# Designing a minibinder against CheW

The target is the bacterial chemotaxis protein CheW.

Target sequence: MVSHSPDENSAERPGRQYLAFQLGGDDYAVDILRVQEIRAWEKATRLPHTPDYVKGVINLRGEIVPIVDLRERFRTGVAEYGPRTVVVVFQVRAHGRQKSVGAVVDAVSDVHLLPDSCISSLPEMEIPVSHDVVAGLATLDDRMLILLDVDRLLSFETQSRNGDEP

Starting binder: SEEELARLYEELLELRRQMWEVIFELLDELNEVARENADLSPEGIMAAIEEYYEENYPGIWEEYEARAERYAEVEAEIERLRQ

In silico complex, binder last:
């Protein structure tokens, strides 16, 4: 009798969809189910004395939504603001509550269907972000796609995103 | 040690929860200001938001910053233990 892996019944799952985006020349992605909308940058109302990456708040259809710049949060690339600047509005979950948080990124690209088999654990290699915000890694056409955990990503802490600079 | 690392990771998660709670409370307060001023122009509402924040931010960020400092210390200790 040949022993079969118990996971054969789940081997060909369709996977989950991830919205890909760019920060400082690297590719990242998040579960598309956490994406509320994508919109053009607009000037946020500044909140003095917040961390540098907190750009302020906007009024999104009656809800006050904070805007954070992920390029500044991870200190990756140049944080320029112009007509091509994109804000991805995420639904963040904590304590049984959901809140919208807008994140400025360099660019949004495609939605990728990633089966669990395409997702690996954290590598030993250095990556531009803290391991505790990473949900996994995927490889597409010889490019690495860093999968992020939205709830950890948008926690407003400062230390974890900058520990990899030699 | 593995036991020491597990405790440190649990502390990170709790600190993150506490920092999120500070932010969610701030957002709840700002949304209340927006509702209380719903009869103003969009610009007037955001001016009220800015004014409220300016009056209250020192207390808000004291709580946040204390936890963020501890978070950074715990992360550094985890990194040392992991080599």
């Amino acid at each position: 009798m040949v022993s079969h892996s118990p996971d054969e019944n789940s081997a060909e799952r369709p996977g989950r969809q991830y919205l890909a985006f760019q920060l400082g020349g690297d590719d990242y992605a998040v579960d598309i189910l956490r994406v509320q909308e994508i919109r053009a940058w607009e000037k946020a109302t500044r909140l003095p004395h917040t961390p540098d990456y907190v750009k302020g708040v906007i009024n999104l259809r009656g809800e006050i939504v904070p805007i954070v710049d992920l390029r500044e949060r991870f200190r990756t690339g140049v944080a320029e603001y112009g007509p091509r600047t994109v804000v991805v509005v995420f639904q963040v979950r904590a304590h049984g509550r959901q809140k919208s948080v807008g994140a400025v990124v360099d660019a949004v690209s495609d939605v990728h269907l990633l089966p669990d088999s395409c997702i690996s654990s954290l590598p030993e290699m250095e990556i531009p972000v803290s391991h505790d915000v990473v949900a996994g890694l995927a490889t597409l056409d010889d490019r690495m796609l860093i999968l992020l955990d939205v709830d950890r990503l948008l926690s407003f802490e400062t230390q974890s995103r900058n520990g990899d600079e030699p | 040690s593995e036991e020491e690392l597990a405790r440190l990771y649990e502390e990170l998660l709790e600190l993150r929860r506490q920092m999120w709670e500070v932010i969610f409370e701030l957002l709840d307060e700002l949304n209340e200001v927006a509702r209380e001023n719903a009869d103003l122009s969009p610009e007037g509402i955001m001016a009220a938001i800015e004014e409220y924040y300016e009056e209250n931010y020192p207390g808000i960020w004291e709580e946040y910053e204390a936890r963020a400092e501890r978070y950074a210390e715990v992360e550094a200790e985890i990194e040392r233990l992991r080599q």

All structures and effects described here come from a structural model, so they are plausible predictions that no experiment has verified.

## The target's P48 loop and nearby strands

What does Y53->I do to the binder's second helix, where the tyrosine rests on the target's L47 and P48 and hydrogen-bonds to the P48 backbone? The edit is predicted to diminish binding, and the variant has no reliable placement on the target. Isoleucine lacks both the ring and the hydroxyl, and either loss could matter.

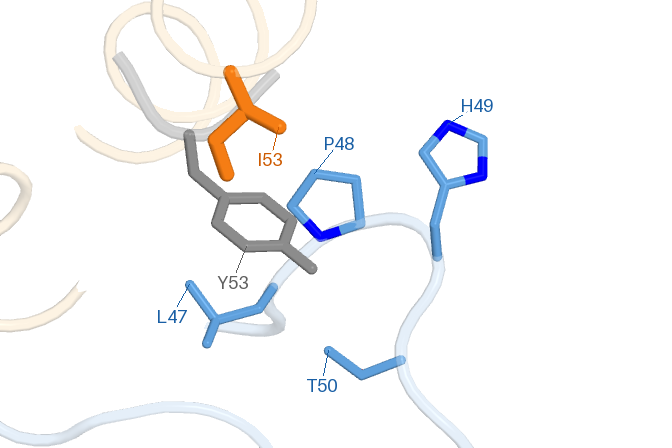
Y53->I near the target's L47, P48 and H49, with the old side chain in gray, the new one in orange and target residues in blue. In every panel, a dashed line is a polar contact in that particular model; the text counts only contacts that most of the models share.

How does L27->R fare on the first helix, where the leucine lies against the target's P66? It is expected to reduce affinity sharply, and no dependable binding mode emerges. A charged group is probably costly to bury against a nonpolar proline ring.

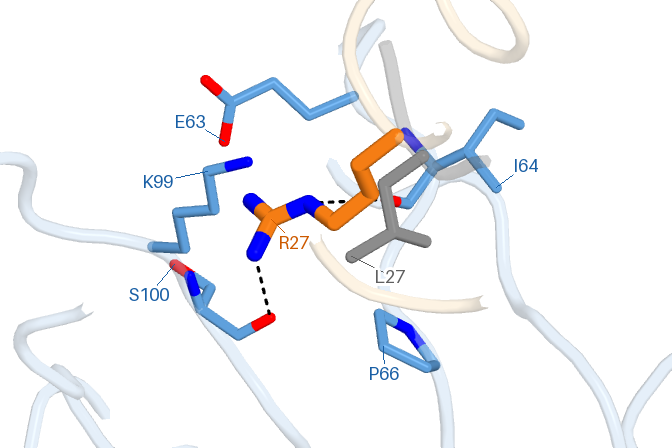
L27->R with the target's I64, P66 and K99.

The binder's I45, on the second helix, only grazes the target's N59, so what follows from I45->Y? This variant comes out behind in the prediction, with its position on the target uncertain. The ring may be too bulky here, though so faint an original contact explains little.

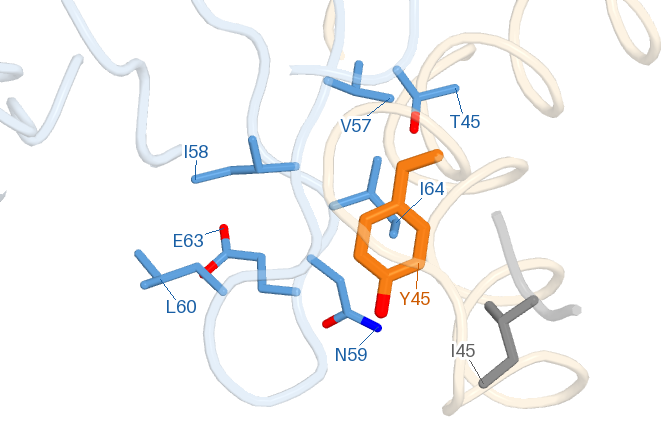
I45->Y laid onto the earlier design's pose, with the target's V57, N59 and I64.

What about M46->T next door, where the binder's methionine reaches the target's T45, V57, I58 and I64? The change is computed to be unfavorable, and the complex cannot be modelled with confidence. Short, branched threonine probably cannot span the same surface, and it is also less suited to a helix.

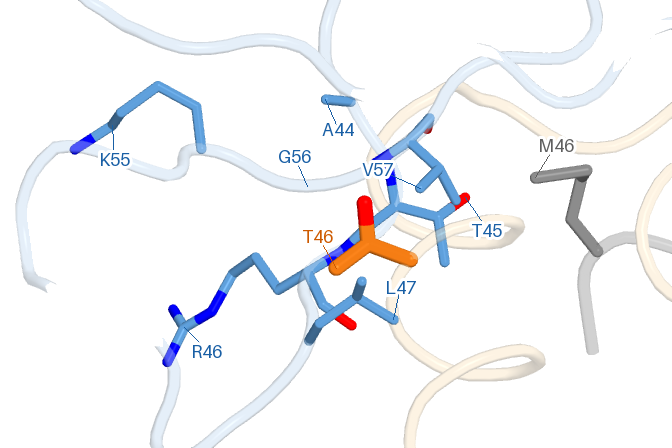
M46->T laid onto the earlier design's pose, with the target's T45, L47 and V57.

How does I45->R compare, putting a flexible, charged side chain where isoleucine brushes the target's N59? It is predicted to weaken binding, again without a trustworthy pose. Since tyrosine also falls behind, this position may prefer a compact nonpolar residue, perhaps to support the binder's own fold.

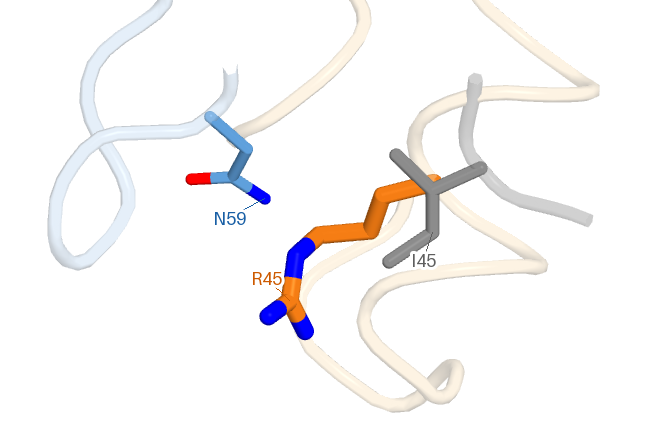
I45->R beside the target's N59.

On the first helix, L30 sits against the target's I64, so what does L30->Y bring? The edit is expected to reduce affinity, and the binder's placement becomes doubtful. A rigid ring with a polar tip may fit this spot less well than leucine. The starting design is still the current lead.

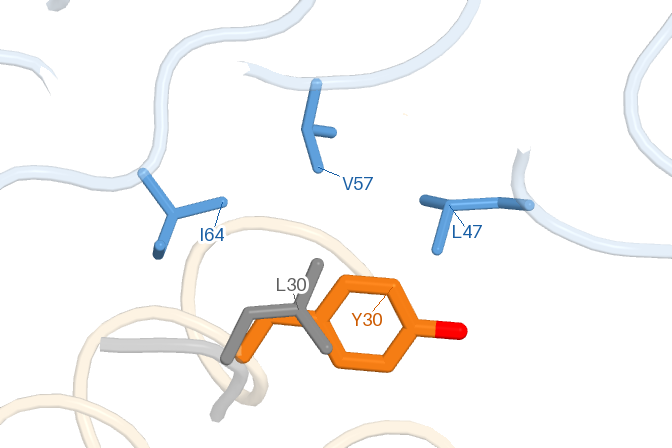
L30->Y with the target's L47, V57 and I64.

## Along the binder's first helix

What happens when R16->D reverses a charge that forms a salt bridge with the target's D132 but also lies near its positive R152? The reversal is predicted to boost binding, and this variant becomes the current lead. The binder shifts, and D16 forms a salt bridge with the target's R73 and a hydrogen bond with the target's Y53. The binder's F24 gains the target's S155, while its W61 leaves the target's P51. The new pairing and relief from repulsion by R152 plausibly outweigh the lost bridge.

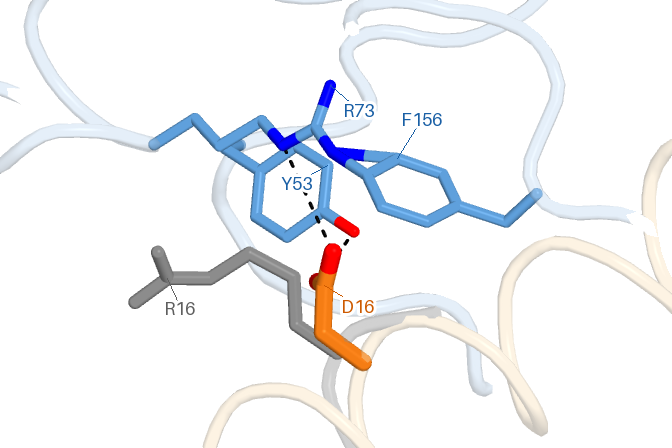
R16->D with the old binder laid onto the new pose, showing the target's Y53, R73 and F156.

The binder's N31 leans on the target's I64 and hydrogen-bonds to its backbone, so how does N31->Y turn out? It comes out far behind the current lead in the prediction, with no credible docked arrangement. The small amide seems matched to that strand's backbone, whereas tyrosine would hold its polar group much farther out and could crowd the surface.

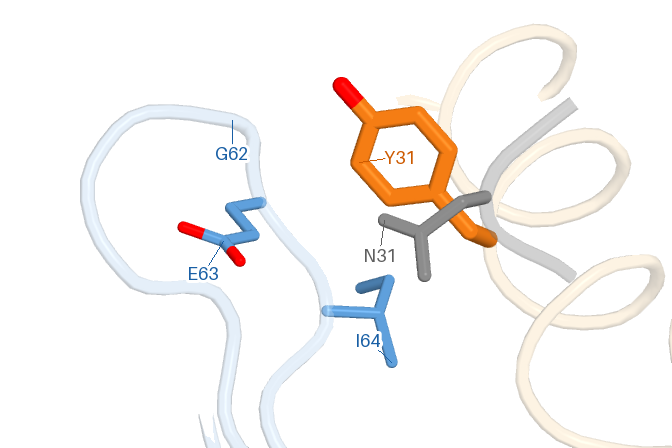
N31->Y beside the target's G62, E63 and I64.

What does L27->K do at the leucine that covers the target's P66? It is computed to be strongly unfavorable, and the binder finds no convincing position. Lysine thus echoes arginine, suggesting that positive charge is unwelcome on this nonpolar patch, perhaps partly because the target's K99 is nearby.

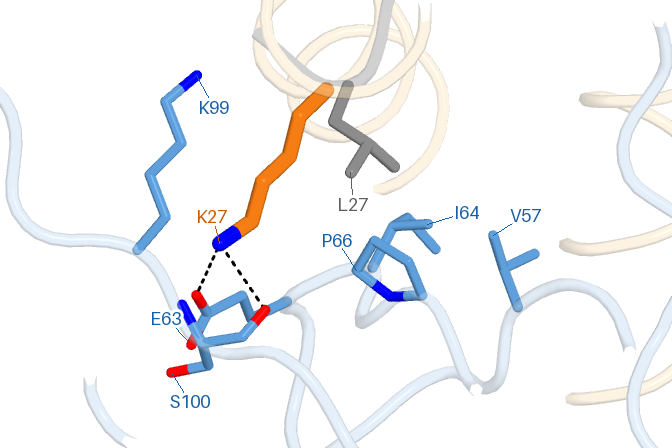
L27->K with the target's V57, P66 and K99.

## Beside the target's T45

In the current lead, the binder's M46 rests on the target's T45, so what comes of M46->W? The edit is predicted to diminish binding, and the tryptophan makes no lasting contact with the target. With both threonine and tryptophan behind, methionine's slender, flexible shape seems to matter more than size alone.

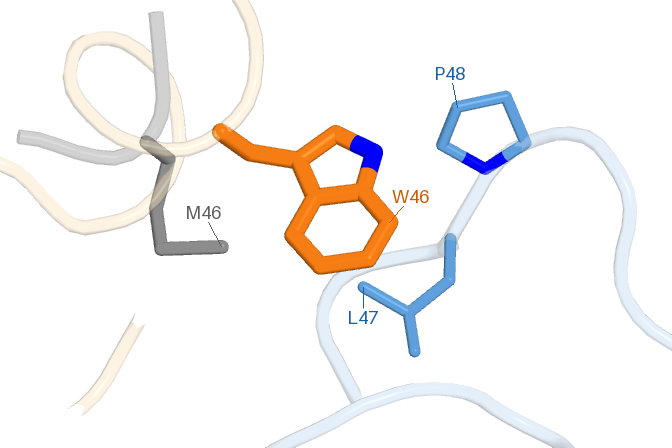
M46->W with the old binder laid onto the new pose, showing the target's L47 and P48.

What is the effect of E50->D, which shortens a binder glutamate that just skims the target's T45? The shorter acid is expected to reduce affinity. D50 has no persistent target contact, and the binder's D16 loses its hydrogen bond to the target's Y53. The binder's W20, E21 and I23 do gain the target's R73, F156 and P51, respectively, so the contacts give no clear explanation. Aspartate's lower helix propensity may contribute.

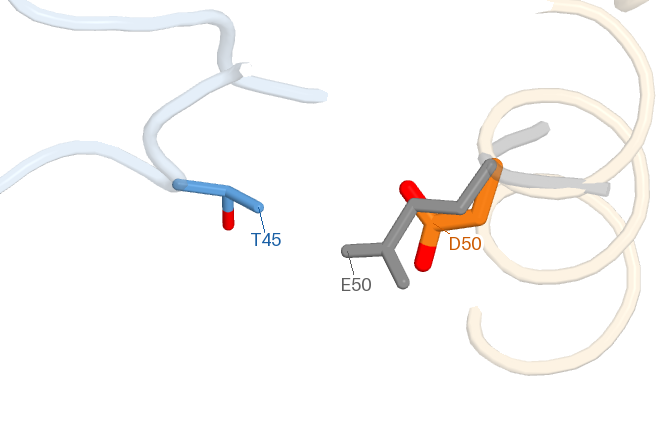
E50->D beside the target's T45.

## The flanks of the interface

How does the first helix respond to E21->G, which removes a side chain that lightly touches the target's H95? The variant comes out ahead in the prediction and is the new current lead, carrying R16->D with it. G21 lies in faint contact with the target's F156 and T158. The binder's F24 now meets the target's F156 and its W61 regains the target's P51, although D16 loses its hydrogen bond to the target's Y53. Glycine usually destabilizes a helix, but here it may leave room for F156 to settle against the binder.

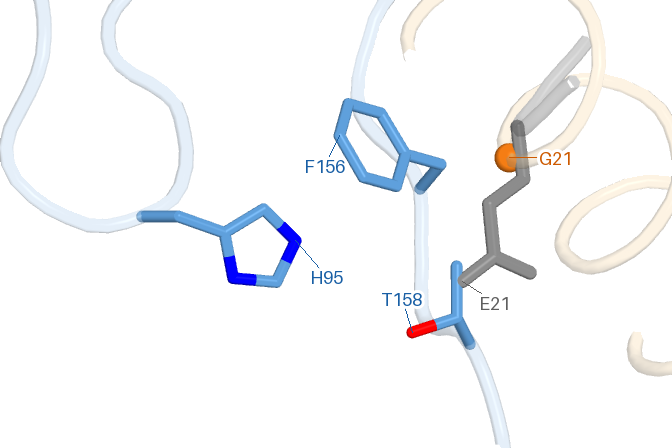
E21->G with the target's H95, F156 and T158.

What does the same substitution do in D16->G, where the binder's aspartate forms a salt bridge with the target's R73? It is predicted to weaken binding. The binder shifts, and G16 holds no stable contact with the target. This suggests that aspartate contributes through its own charge pairing, beyond simply replacing arginine, though glycine may also loosen the helix.

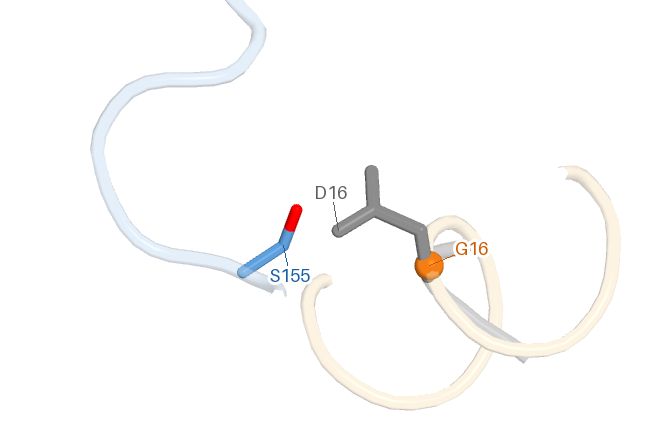
D16->G with the old binder laid onto the new pose, showing the target's S155.

The binder's Y71, on the second helix, has no regular contact with the target, so what does Y71->F change? Predicted binding stays about the same, and the current lead keeps its tyrosine. F71 also stays clear of the target, so the hydroxyl appears to matter little.

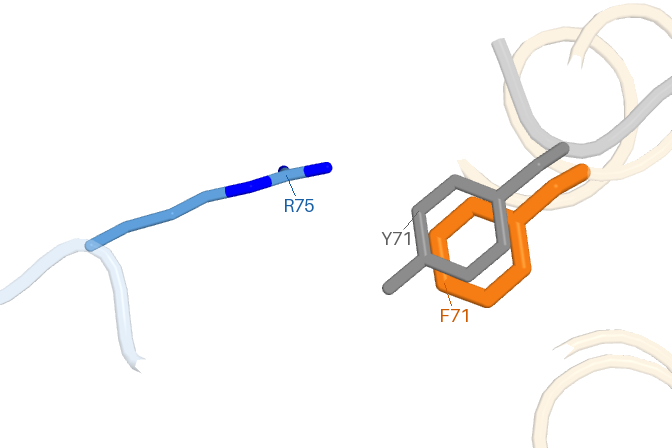
Y71->F with the target's R75.

## The nonpolar and aromatic contacts

What results from L30->Q, now that the binder's leucine only brushes the target's L47, V57 and I64? The edit is computed to be highly unfavorable. Q30 makes no sustained target contact and the pose moves. The binder's D16 and M19 gain the target's Y53 and P51, but its W20, I49 and E50 lose the target's Y53, I64 and T45, respectively. Taken with the tyrosine variant, this suggests that even lightly touched nonpolar surface here favors a wholly aliphatic partner.

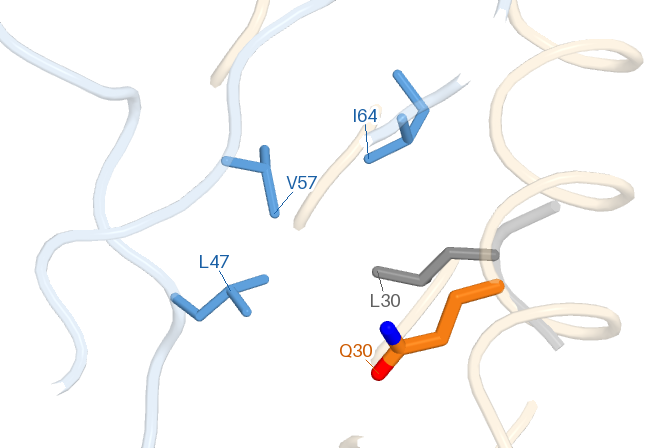
L30->Q with the target's L47, V57 and I64.

How does Y57->H play out on the second helix, where the tyrosine both lies against and hydrogen-bonds to the target's H49? It is expected to reduce affinity greatly. H57 keeps no steady hold on the target, and the binder shifts. Its W20 trades the target's L154 for V54, its W61 trades the target's P51 for P48, and its M19 picks up P51. Histidine is probably too short to reproduce tyrosine's combination of ring contact and hydrogen bond.

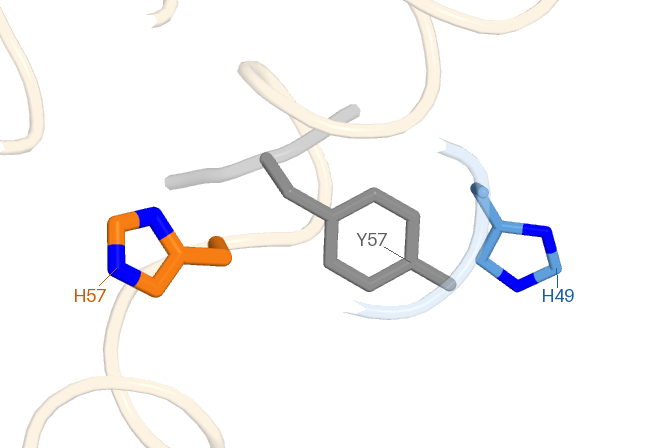
Y57->H beside the target's H49.

What does F24->M do to the first helix, whose phenylalanine nestles among the target's K99, V101, L154 and F156? This variant comes out behind in the prediction. M24 makes only glancing contact with the target's K99, L154 and S155. A broad, flat ring likely fills this site better than a thin, flexible chain.

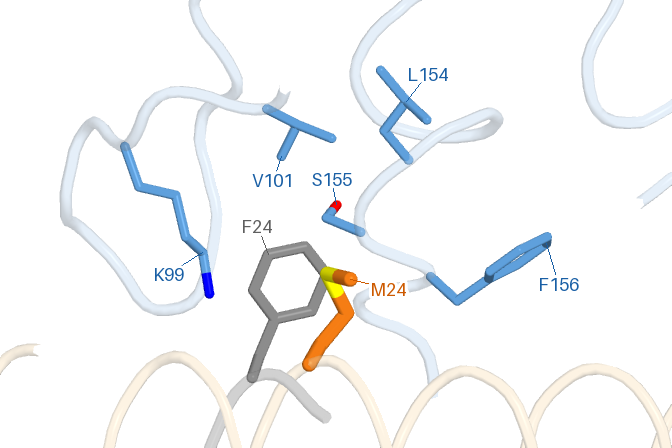
F24->M with the target's K99, V101, L154 and F156.

And what of L27->M, at the binder leucine that sits on the target's P66? It is predicted to strengthen binding, and the variant takes over as the current lead. M27 keeps P66 and also reaches the target's V57, while the binder's R17 gains contact with the target's F156. Methionine appears to supply extra reach without the charge that lysine and arginine bring.

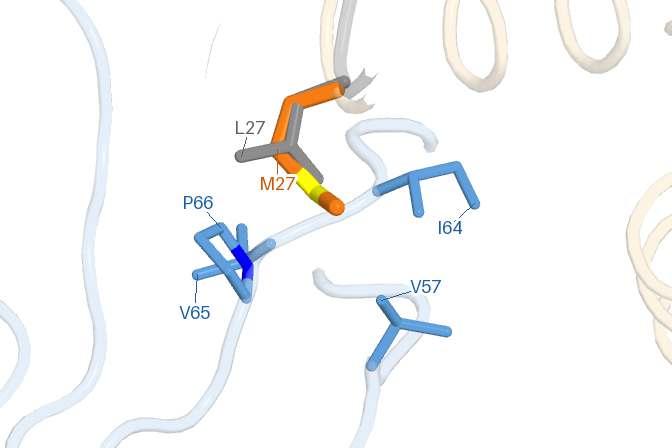
L27->M with the target's V57, I64 and P66.

## The whole interface

The best design overall carries R16->D + E21->G + L27->M. It comes out far ahead of the starting design in the prediction, and its interface is modelled with confidence.

Final binder: SEEELARLYEELLELDRQMWGVIFELMDELNEVARENADLSPEGIMAAIEEYYEENYPGIWEEYEARAERYAEVEAEIERLRQ

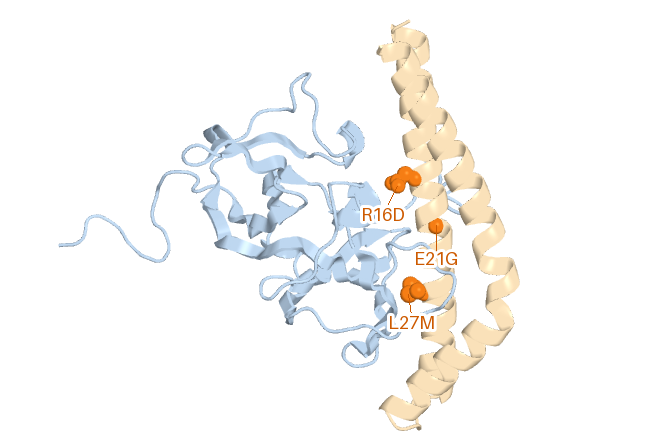
The whole final complex, with the target in pale blue, the binder in pale orange and the side chains that differ from the start as orange spheres.

On the binder's first helix, the predictions favor an acid at position 16 to pair with the target's R73, and glycine over glutamate at 21, beside the target's F156. Position 24 does better with an aromatic ring among the target's K99, V101, L154 and F156. Facing the target's V57, I64 and P66, they favor methionine at 27, leucine at 30 and a small amide at 31 that can bond to the I64 backbone. The binder's W20, spread across the target's Y53, V68, R73, L154 and F156, also looks central, as may be its D28 salt bridge to the target's K99, though neither binder residue is varied here.

On the second helix, the predictions favor tyrosines at 53 and 57, each combining a ring contact with a hydrogen bond, to the target's P48 and H49 respectively. The unedited W61 and Y64 extend this aromatic face to the target's P51. Near the target's T45 and N59, the binder does best keeping I45, M46 and E50, while its position 71 accepts either tyrosine or phenylalanine.

The largest predicted losses mark what most needs avoiding in the binder: positive charge at 27, a polar amide at 30, a bulky ring at 31 and a shorter ring at 57.